The binder covers a patch of β-strands and neighboring loops on a spore coat protein U domain-containing protein from Agaricomycetes. The patch combines an exposed strand edge, hydrophobic side chains and acidic groups. The binder is a 94-residue minibinder. All structures here are computed, and effects on binding are judged by a model rather than measured.

Target sequence: MQLPFSTAIGILAAFSAVATPVAAQSCPQAAQFGVVIVSPTTLSPGDTFTVNANFTCAAQLGVNPQYTDYYIEVPVNNNGHEPPILLARRTLDASSATPLLDSFTMQLPYAYYFANTGYVVMLETTYPVTGTNGSPYSVVGGVEAPITITNI

Starting binder sequence: MRRSLSGISVEVVSAERVSEDEARVKLRVKKGDDVYEVEVDVYIEDGSLSSEIVFAIVETVHEKFGDPKFIRGRPYIYYDDDEVEVEVEVEVYF

The two are predicted to dock like this:
């Protein structure tokens, strides 16, 4: 699917300012902080699940992650302001010449989960940006994958 | 030491669906009395967060206010029928 990125040309200094030929553009702006997929997506506490993240498009768009952090949280309509549950902090091996991927398997933590709640696995990606004086600064952005938590 | 009362704020001026999978978002990025408007077209598909808005804020801060030490952004796009709503959480430290 090809989106017109009329704002992408003028907004993102960390990316090429080049006009994007429609046929050559394969990475959507939505993938700049990675793409995260969880399997299975319906889980009970103690169930084994796998998180897969793909940073190939992020790297192509100029985002080379330094840290990746994975949480379970309720990002929207968080009535009780449920705190995030940290799943993992990971780093990527930037020396890989193949697709830039991360993957891990764990059990859904035993915790107090609410019924009918929009839980996600949140991936937050931290990467350095070169400042005007050459000193780097950090930018953090996120992507998420919905999950359903049952038998709570 | 961290200055908890200083820094950047972002106001969503408007968010308008312009096609089946695009929205046009207008923001005001503010620091003290300095205000800059920026308009960004965002893709509205999988993933609830808008990386386009994060990068628009980063670019504006970098160009207008100087290099920060840290920026973290969580701009959420909400859909309800034909209505688009945007909520922006952003942290900037200099």
């Amino acid at each position: 699917m090809q989106l017109p990125f009329s704002t992408a040309i003028g907004i993102l200094a960390a990316f090429s300012a080049v006009a994007t030929p429609v046929a050559a553009q394969s990475c959507p702006q939505a993938a700049q902080f990675g793409v995260v997929i969880v399997s299975p997506t319906t889980l009970s506490p103690g169930d084994t699940f796998t998180v897969n993240a793909n940073f190939t498009c992020a790297a192509q768009l100029g985002v080379n992650p330094q840290y990746t952090d994975y949480y379970i949280e309720v990002p929207v309509n968080n009535n009780g302001h449920e705190p995030p549950i940290l799943l993992a902090r990971r780093t990527l091996d930037a020396s890989s010449a193949t697709p830039l991927l991360d993957s891990f398997t764990m059990q859904l933590p035993y915790a107090y989960y609410f019924a009918n709640t929009g839980y996600v696995v949140m991936l937050e990606t931290t990467y350095p940006v070169t400042g005007t004086n050459g000193s780097p600064y950090s930018v953090v952005g996120g992507v998420e994958a919905p999950i359903t938590i049952t038998n709570i | 030491m961290r200055r908890s009362l200083s820094g950047i704020s972002v106001e969503v001026v408007s968010a308008e669906r312009v096609s089946e999978d695009e929205a046009r978002v207008k923001l005001r990025v503010k620091k003290g009395d300095d205000v800059y408007e920026v308009e960004v077209d965002v893709y509205i598909e999988d993933g609830s967060l808008s990386s386009e808005i994060v990068f628009a804020i980063v670019e504006t801060v970098h160009e207008k206010f100087g290099d920060p030490k840290f920026i973290r952004g969580r701009p959420y796009i909400y859909y309800d029928d034909d209505e688009v709503e945007v909520e922006v959480e952003v942290e900037v430290y200099f």

In the starting model, the binder's fifth strand (K69 to R74) pairs with the target strand that carries S138 and V140. The binder's first helix lies across target Q29, Q32, F33, Y137 and V139, and the loop after it meets target G131 and T132. Each step alters the current lead, initially the starting design, and is compared with it.

## Step 1: position 48

The substitution of S to E at position 48 is predicted to weaken binding greatly. Binder S48, in the fourth strand, has no lasting contact with the target, and the model cannot place the E48 variant reliably. Glutamate adds length and negative charge, but with no interaction lost from the serine, the contacts do not explain the result. The starting design remains the current lead.

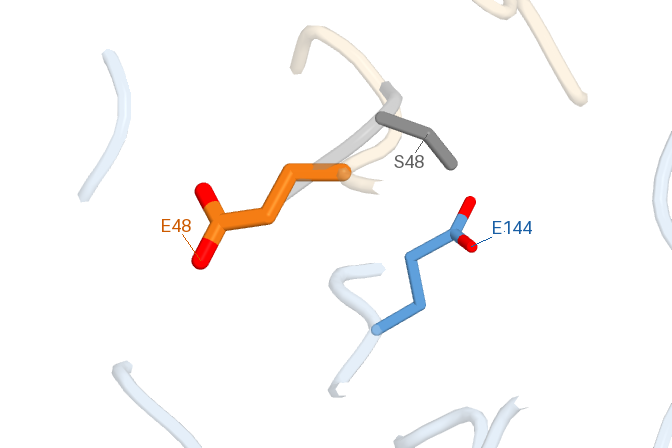
S to E at binder position 48, near target E144, with the old side chain in gray, the new one in orange and target residues in blue. These views use one predicted model apiece and draw its polar contacts as dashes; only those that persist from model to model count as bonds in the text.

## Step 2: position 67

Changing D to N at position 67 gives a much poorer predicted binder. Binder D67, in the loop after the helix, rests against target G131 and T132 and hydrogen bonds to both the backbone and side chain of T132. The variant has no dependable bound arrangement.

Asparagine is nearly the same size, but it is uncharged and replaces an accepting oxygen with a donating amide group. This suggests that the target loop favors the carboxylate's particular hydrogen bonding. D67 stays.

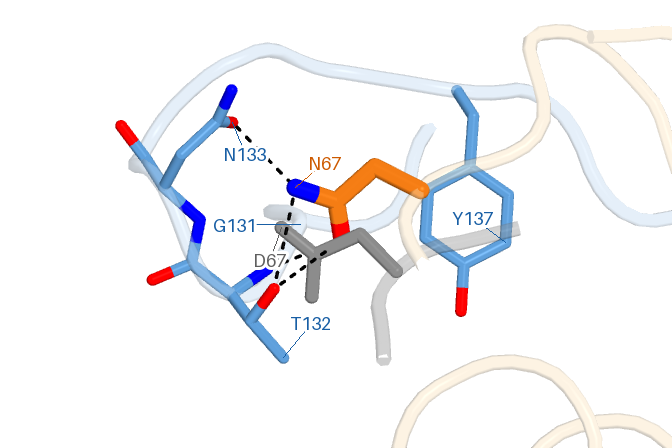
D to N at binder position 67, with target G131, T132, N133 and Y137.

## Step 3: position 74

R to A at position 74 is computed to be highly unfavorable. From the fifth strand, binder R74 forms salt bridges with target E73 and E124 and lies against target M122. Alanine has neither the charge for the glutamates nor the reach for the methionine, and the variant's placement becomes uncertain. Losing both roles probably accounts for the result, and the arginine is kept.

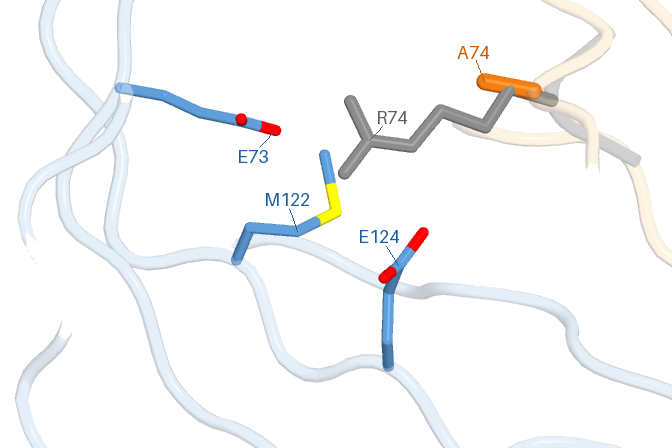
R to A at binder position 74, with the variant laid onto the earlier design's pose beside target E73, M122 and E124.

## Step 4: position 49

Replacing L with V at position 49 is predicted to diminish binding sharply. Binder L49 extends from the fourth strand onto target M122, G142 and V143. With valine, the model finds no convincing way to dock the binder.

Valine is also hydrophobic, but it is shorter and branches next to the backbone. Because target G142 has no side chain, the binder must reach farther to touch it, and leucine's shape may suit that task. L49 is retained.

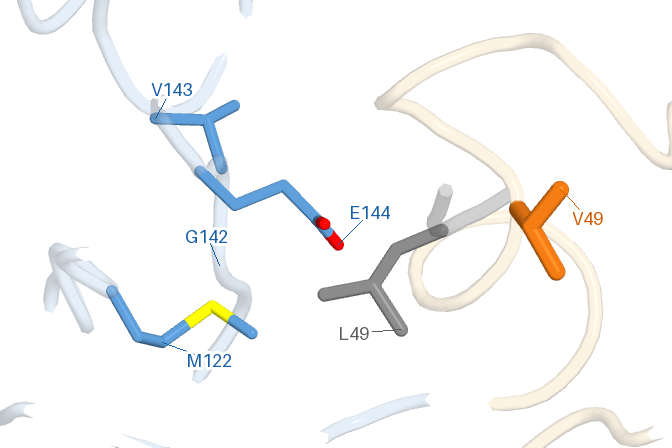
L to V at binder position 49, with target M122, G142, V143 and E144.

## Step 5: positions 71 and 73

Together, I to N at position 71 and G to W at position 73 are predicted to be strongly deleterious. Both binder residues pair with the target through their backbones, I71 with S138 and V140, and G73 with V140. The variant cannot be positioned with any certainty.

Asparagine favors strands less than isoleucine does, and tryptophan needs room that glycine does not. Either could disturb the pairing, but their effects cannot be separated here. Neither is carried forward.

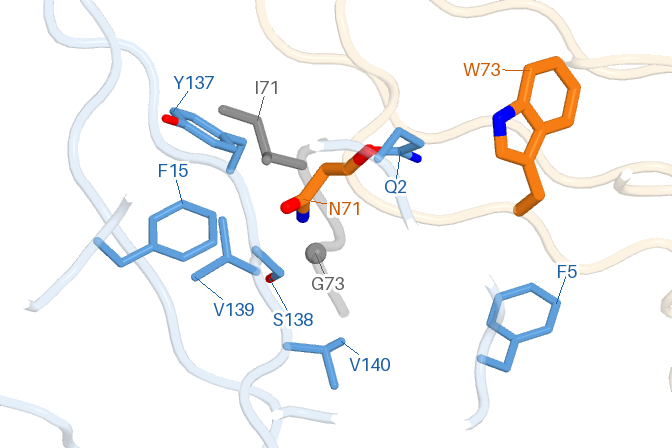
I to N at binder position 71 and G to W at position 73, with target residues including Y137, S138, V139 and V140.

## Step 6: positions 49 and 71

A variant with L to Y at position 49 and I to Y at position 71 is a far poorer predicted binder. It has no reliable docked structure, so neither L49's contacts with target M122, G142 and V143 nor I71's strand pairing can be confirmed for the tyrosines. Rigid rings with polar tips may fit badly where aliphatic side chains sat, though either substitution could be responsible. The current lead is unchanged.

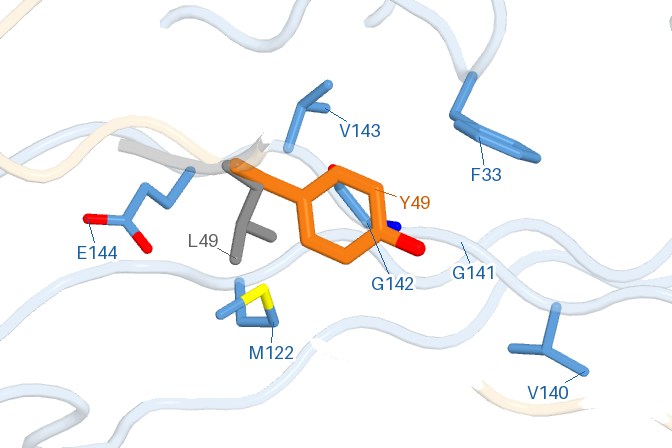
L to Y at binder position 49, with the variant laid onto the earlier design's pose near target F33, M122 and V140 through E144.

## Step 7: position 55

F to M at position 55 is predicted to strengthen binding. In the binder's helix, F55 touches target Q32, F33, V63 and Y127, whereas M55 keeps to Q32 and F33.

The shorter reach across the target does not itself explain the gain. One possibility is that flexible methionine preserves hydrophobic contact while letting the helix settle more easily than a rigid ring allows. This variant becomes the current lead.

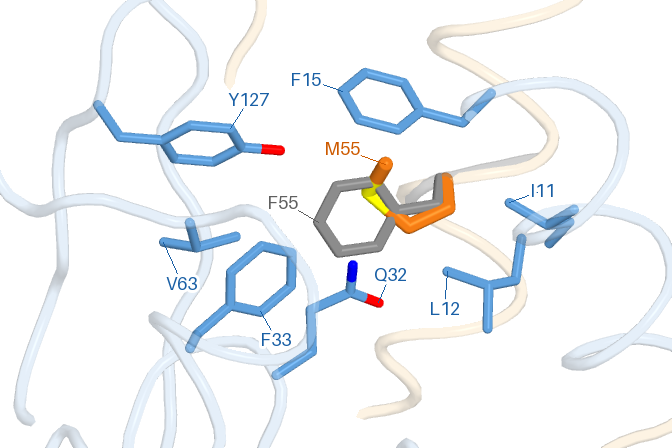
F to M at binder position 55, with target residues including Q32, F33, V63 and Y127.

## Step 8: positions 70 and 71

Combining F to W at position 70 with I to R at position 71 is predicted to weaken binding severely. In the current lead, binder F70 leans on target V140, and I71 makes backbone hydrogen bonds with target S138 and V140. The model gives no trustworthy complex for the variant.

The larger ring or the new charge might upset the paired strands. Every variant so far that replaces I71 fares badly, but each carries another substitution, so the isoleucine's own contribution is unresolved. Both substitutions are dropped.

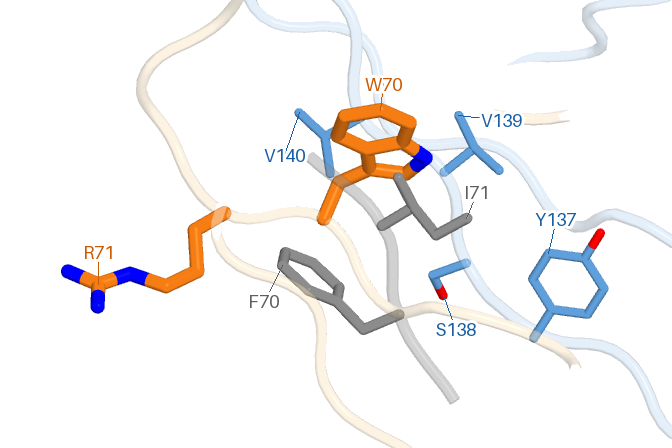
F to W at binder position 70 and I to R at position 71, with the variant laid onto the earlier design's pose beside target Y137, S138, V139 and V140.

## Step 9: positions 5 and 62

L to E at position 5, made with H to Q at position 62, is predicted to boost binding. Binder position 5 lies in a loop and makes no persistent target contact with either side chain. In the helix, binder H62 touches target G131 and hydrogen bonds to target Y137. Q62 preserves that bond and now rests against Y137 and T132.

Glutamine's flexible arm and terminal amide plausibly suit this meeting of a polar loop and a tyrosine ring. The visible change is at position 62, but an indirect contribution from E5 cannot be excluded. Both join M55 in the current lead.

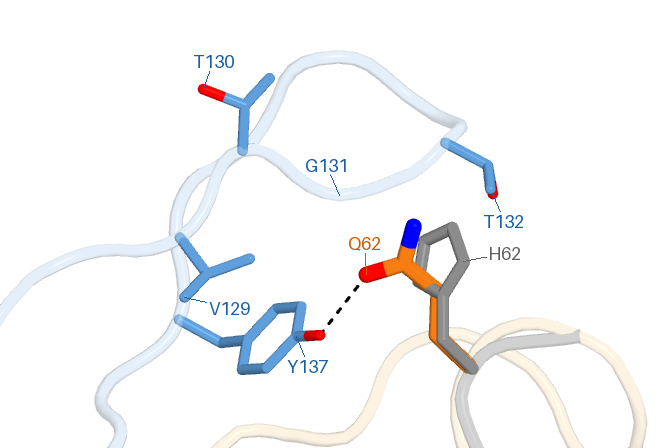
H to Q at binder position 62, with target V129, T130, G131, T132 and Y137.

## Step 10: positions 43 and 48

The pairing of Y to A at position 43 with S to E at position 48 is predicted to be neutral. Binder Y43, in the third strand, touches target L3 in the starting design but has no consistent contact in the current lead, and neither does A43. Binder E48, unlike the serine, brings a negative charge close to target E144.

The binder also shifts on the target. Neither that movement nor the potential repulsion produces a clear net penalty, and the current lead stands.

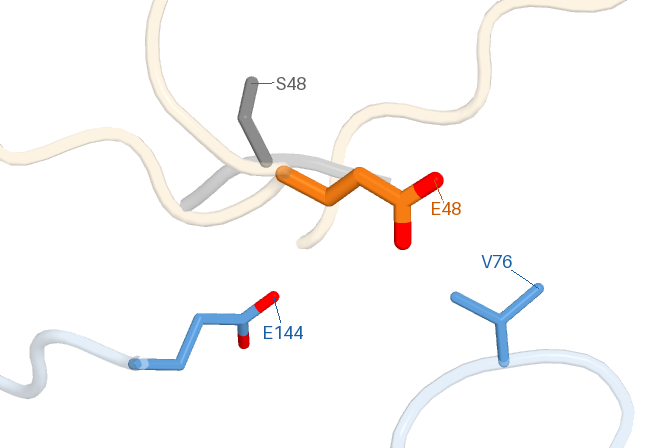
S to E at binder position 48, with target V76 and E144.

## Step 11: positions 49 and 52

L to I at position 49 together with E to N at position 52 is computed to be unfavorable. Binder I49 still meets target M122 but loses leucine's contacts with G142 and V143. In the helix, binder E52 lies against target Q29, which the shorter N52 only grazes. The binder's position shifts as well.

Isoleucine, like valine, branches next to the backbone, so the result is consistent with a preference for leucine's shape. The reduced contact at position 52 may also contribute. Neither substitution is adopted.

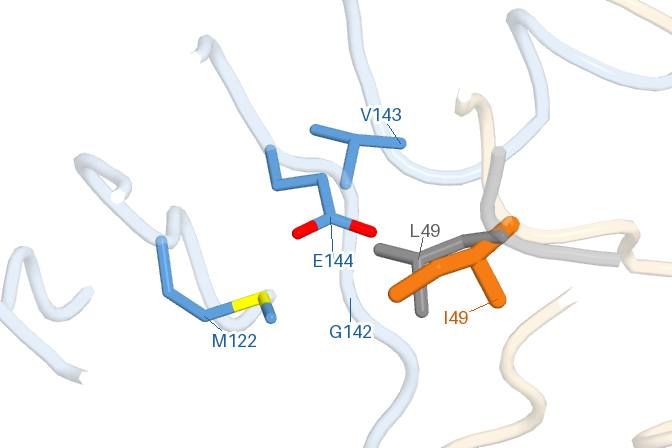
L to I at binder position 49, with the old binder laid onto the new pose near target M122, G142, V143 and E144.

## Step 12: position 48

Made alone on the current lead, S to E at position 48 leaves predicted binding essentially unchanged. The binder's serine has no regular target contact, while the glutamate again approaches the like charge of target E144.

The same substitution is strongly deleterious in the step 1 prediction, so its effect depends on the rest of the binder. The design with E5, M55 and Q62 may be anchored well enough to tolerate it. With nothing gained, S48 stays.

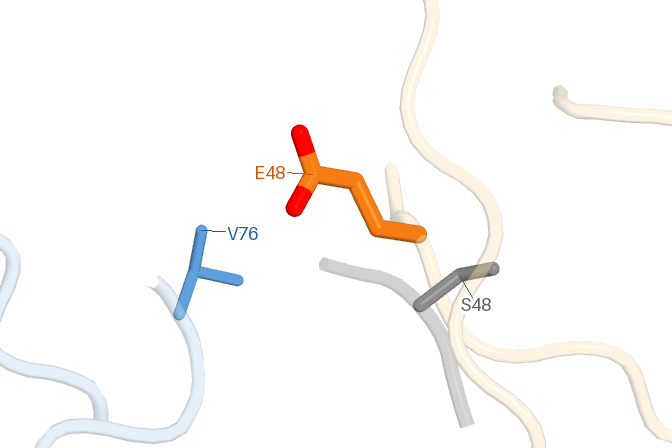
S to E at binder position 48, with target V76.

## Step 13: position 43

On its own, Y to A at position 43 is predicted to be neutral. Neither binder side chain holds a contact with the target, so the ring appears dispensable for this interface. Together with step 12, this argues against the substitutions in step 10 canceling each other out. The current lead keeps Y43.

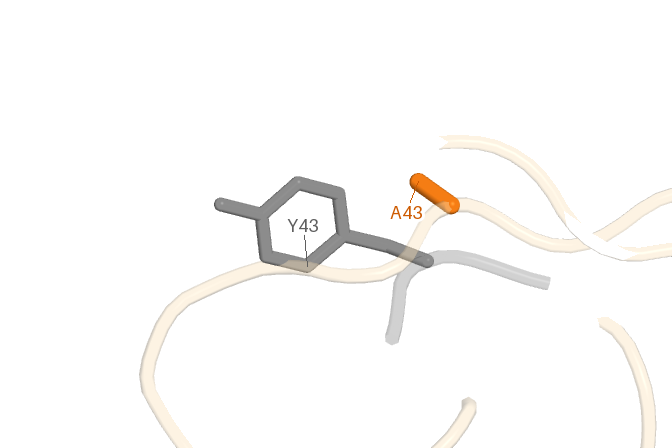
Y to A at binder position 43, with no target residue close enough to be drawn.

## Step 14: position 58

Shortening V to A at position 58 is predicted to diminish binding. Binder V58 projects from the helix onto target V139, whereas A58 only brushes V139 and Y137. Binder Q62 gains a hydrogen bond to the backbone of target T130, but this apparently does not make up for the lost hydrophobic packing. The valine is kept.

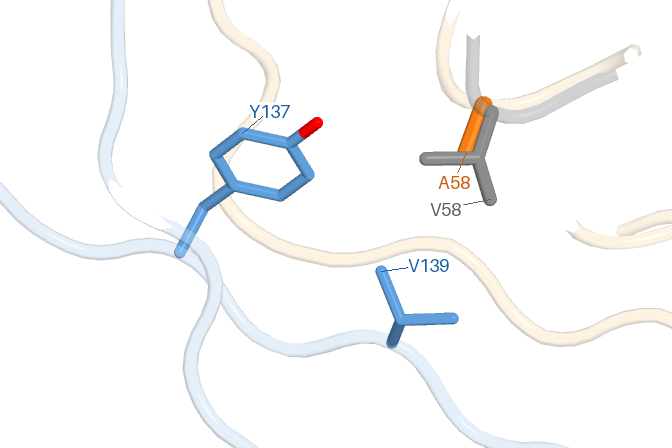
V to A at binder position 58, with target Y137 and V139.

## Step 15: positions 47 and 70

G to K at position 47 combined with F to L at position 70 makes little difference to predicted binding. In the binder's fourth strand, G47 just skims target E144, while K47 reaches target V76. Binder L70 maintains phenylalanine's contact with target V140 and also touches S138. Elsewhere, binder S51 gains a hydrogen bond to target Q32, and binder Y76 meets target E144.

The added contacts bring no net advantage. An aromatic ring seems unnecessary at position 70, at least alongside K47. Neither substitution is carried forward.

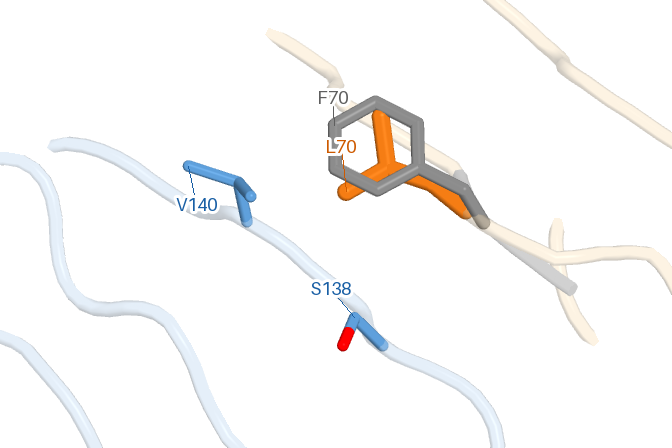
F to L at binder position 70, with target S138 and V140.

## The resulting design and the target's preferences

The best design overall comes from step 9 and carries L to E at position 5, F to M at position 55 and H to Q at position 62. It is a much better predicted binder than the starting design, and its interface is modeled with confidence.

Final binder sequence: MRRSESGISVEVVSAERVSEDEARVKLRVKKGDDVYEVEVDVYIEDGSLSSEIVMAIVETVQEKFGDPKFIRGRPYIYYDDDEVEVEVEVEVYF

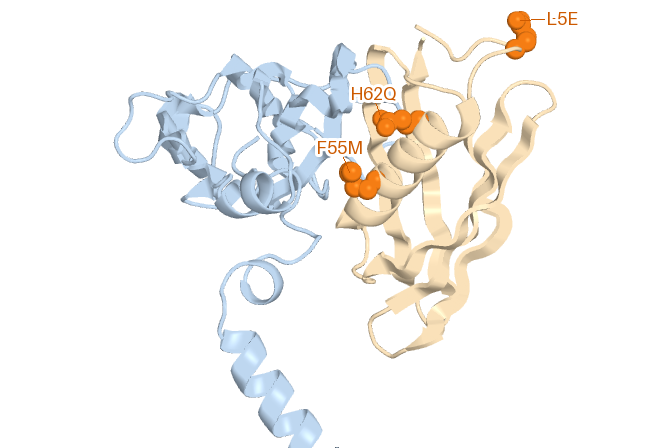
The whole final complex, with the target in pale blue, the binder in pale orange and the side chains that differ from the start as orange spheres.

The predictions favor a binder that pairs with the target's exposed strand, using the backbone of K69, I71 and G73 to meet target S138 and V140. Around that pairing, they favor arginine at position 74 for target E73 and E124, and aspartate at position 67 for the loop around target T132. Binder R72 also forms a salt bridge with target E124, though it is never varied.

The hydrophobic contacts appear to depend on shape. Leucine is favored at position 49 against target M122, G142 and V143, methionine over phenylalanine at 55 against target Q32 and F33, and valine over alanine at 58 against target V139. Position 70 can cover target V140 with phenylalanine or, in the combination tried, leucine. Glutamine at 62 suits target T132 and Y137, although its predicted benefit is not separated from that of E5.

The predictions argue against removing the charge at binder position 67 or 74, shrinking 58 and placing β-branched residues at 49. With less certainty about the individual causes, they also discourage replacing I71 or putting tryptophan at 70 or 73. Position 43 tolerates alanine, while glutamate at 48, near target E144, offers no predicted gain and is tolerated only in the improved design.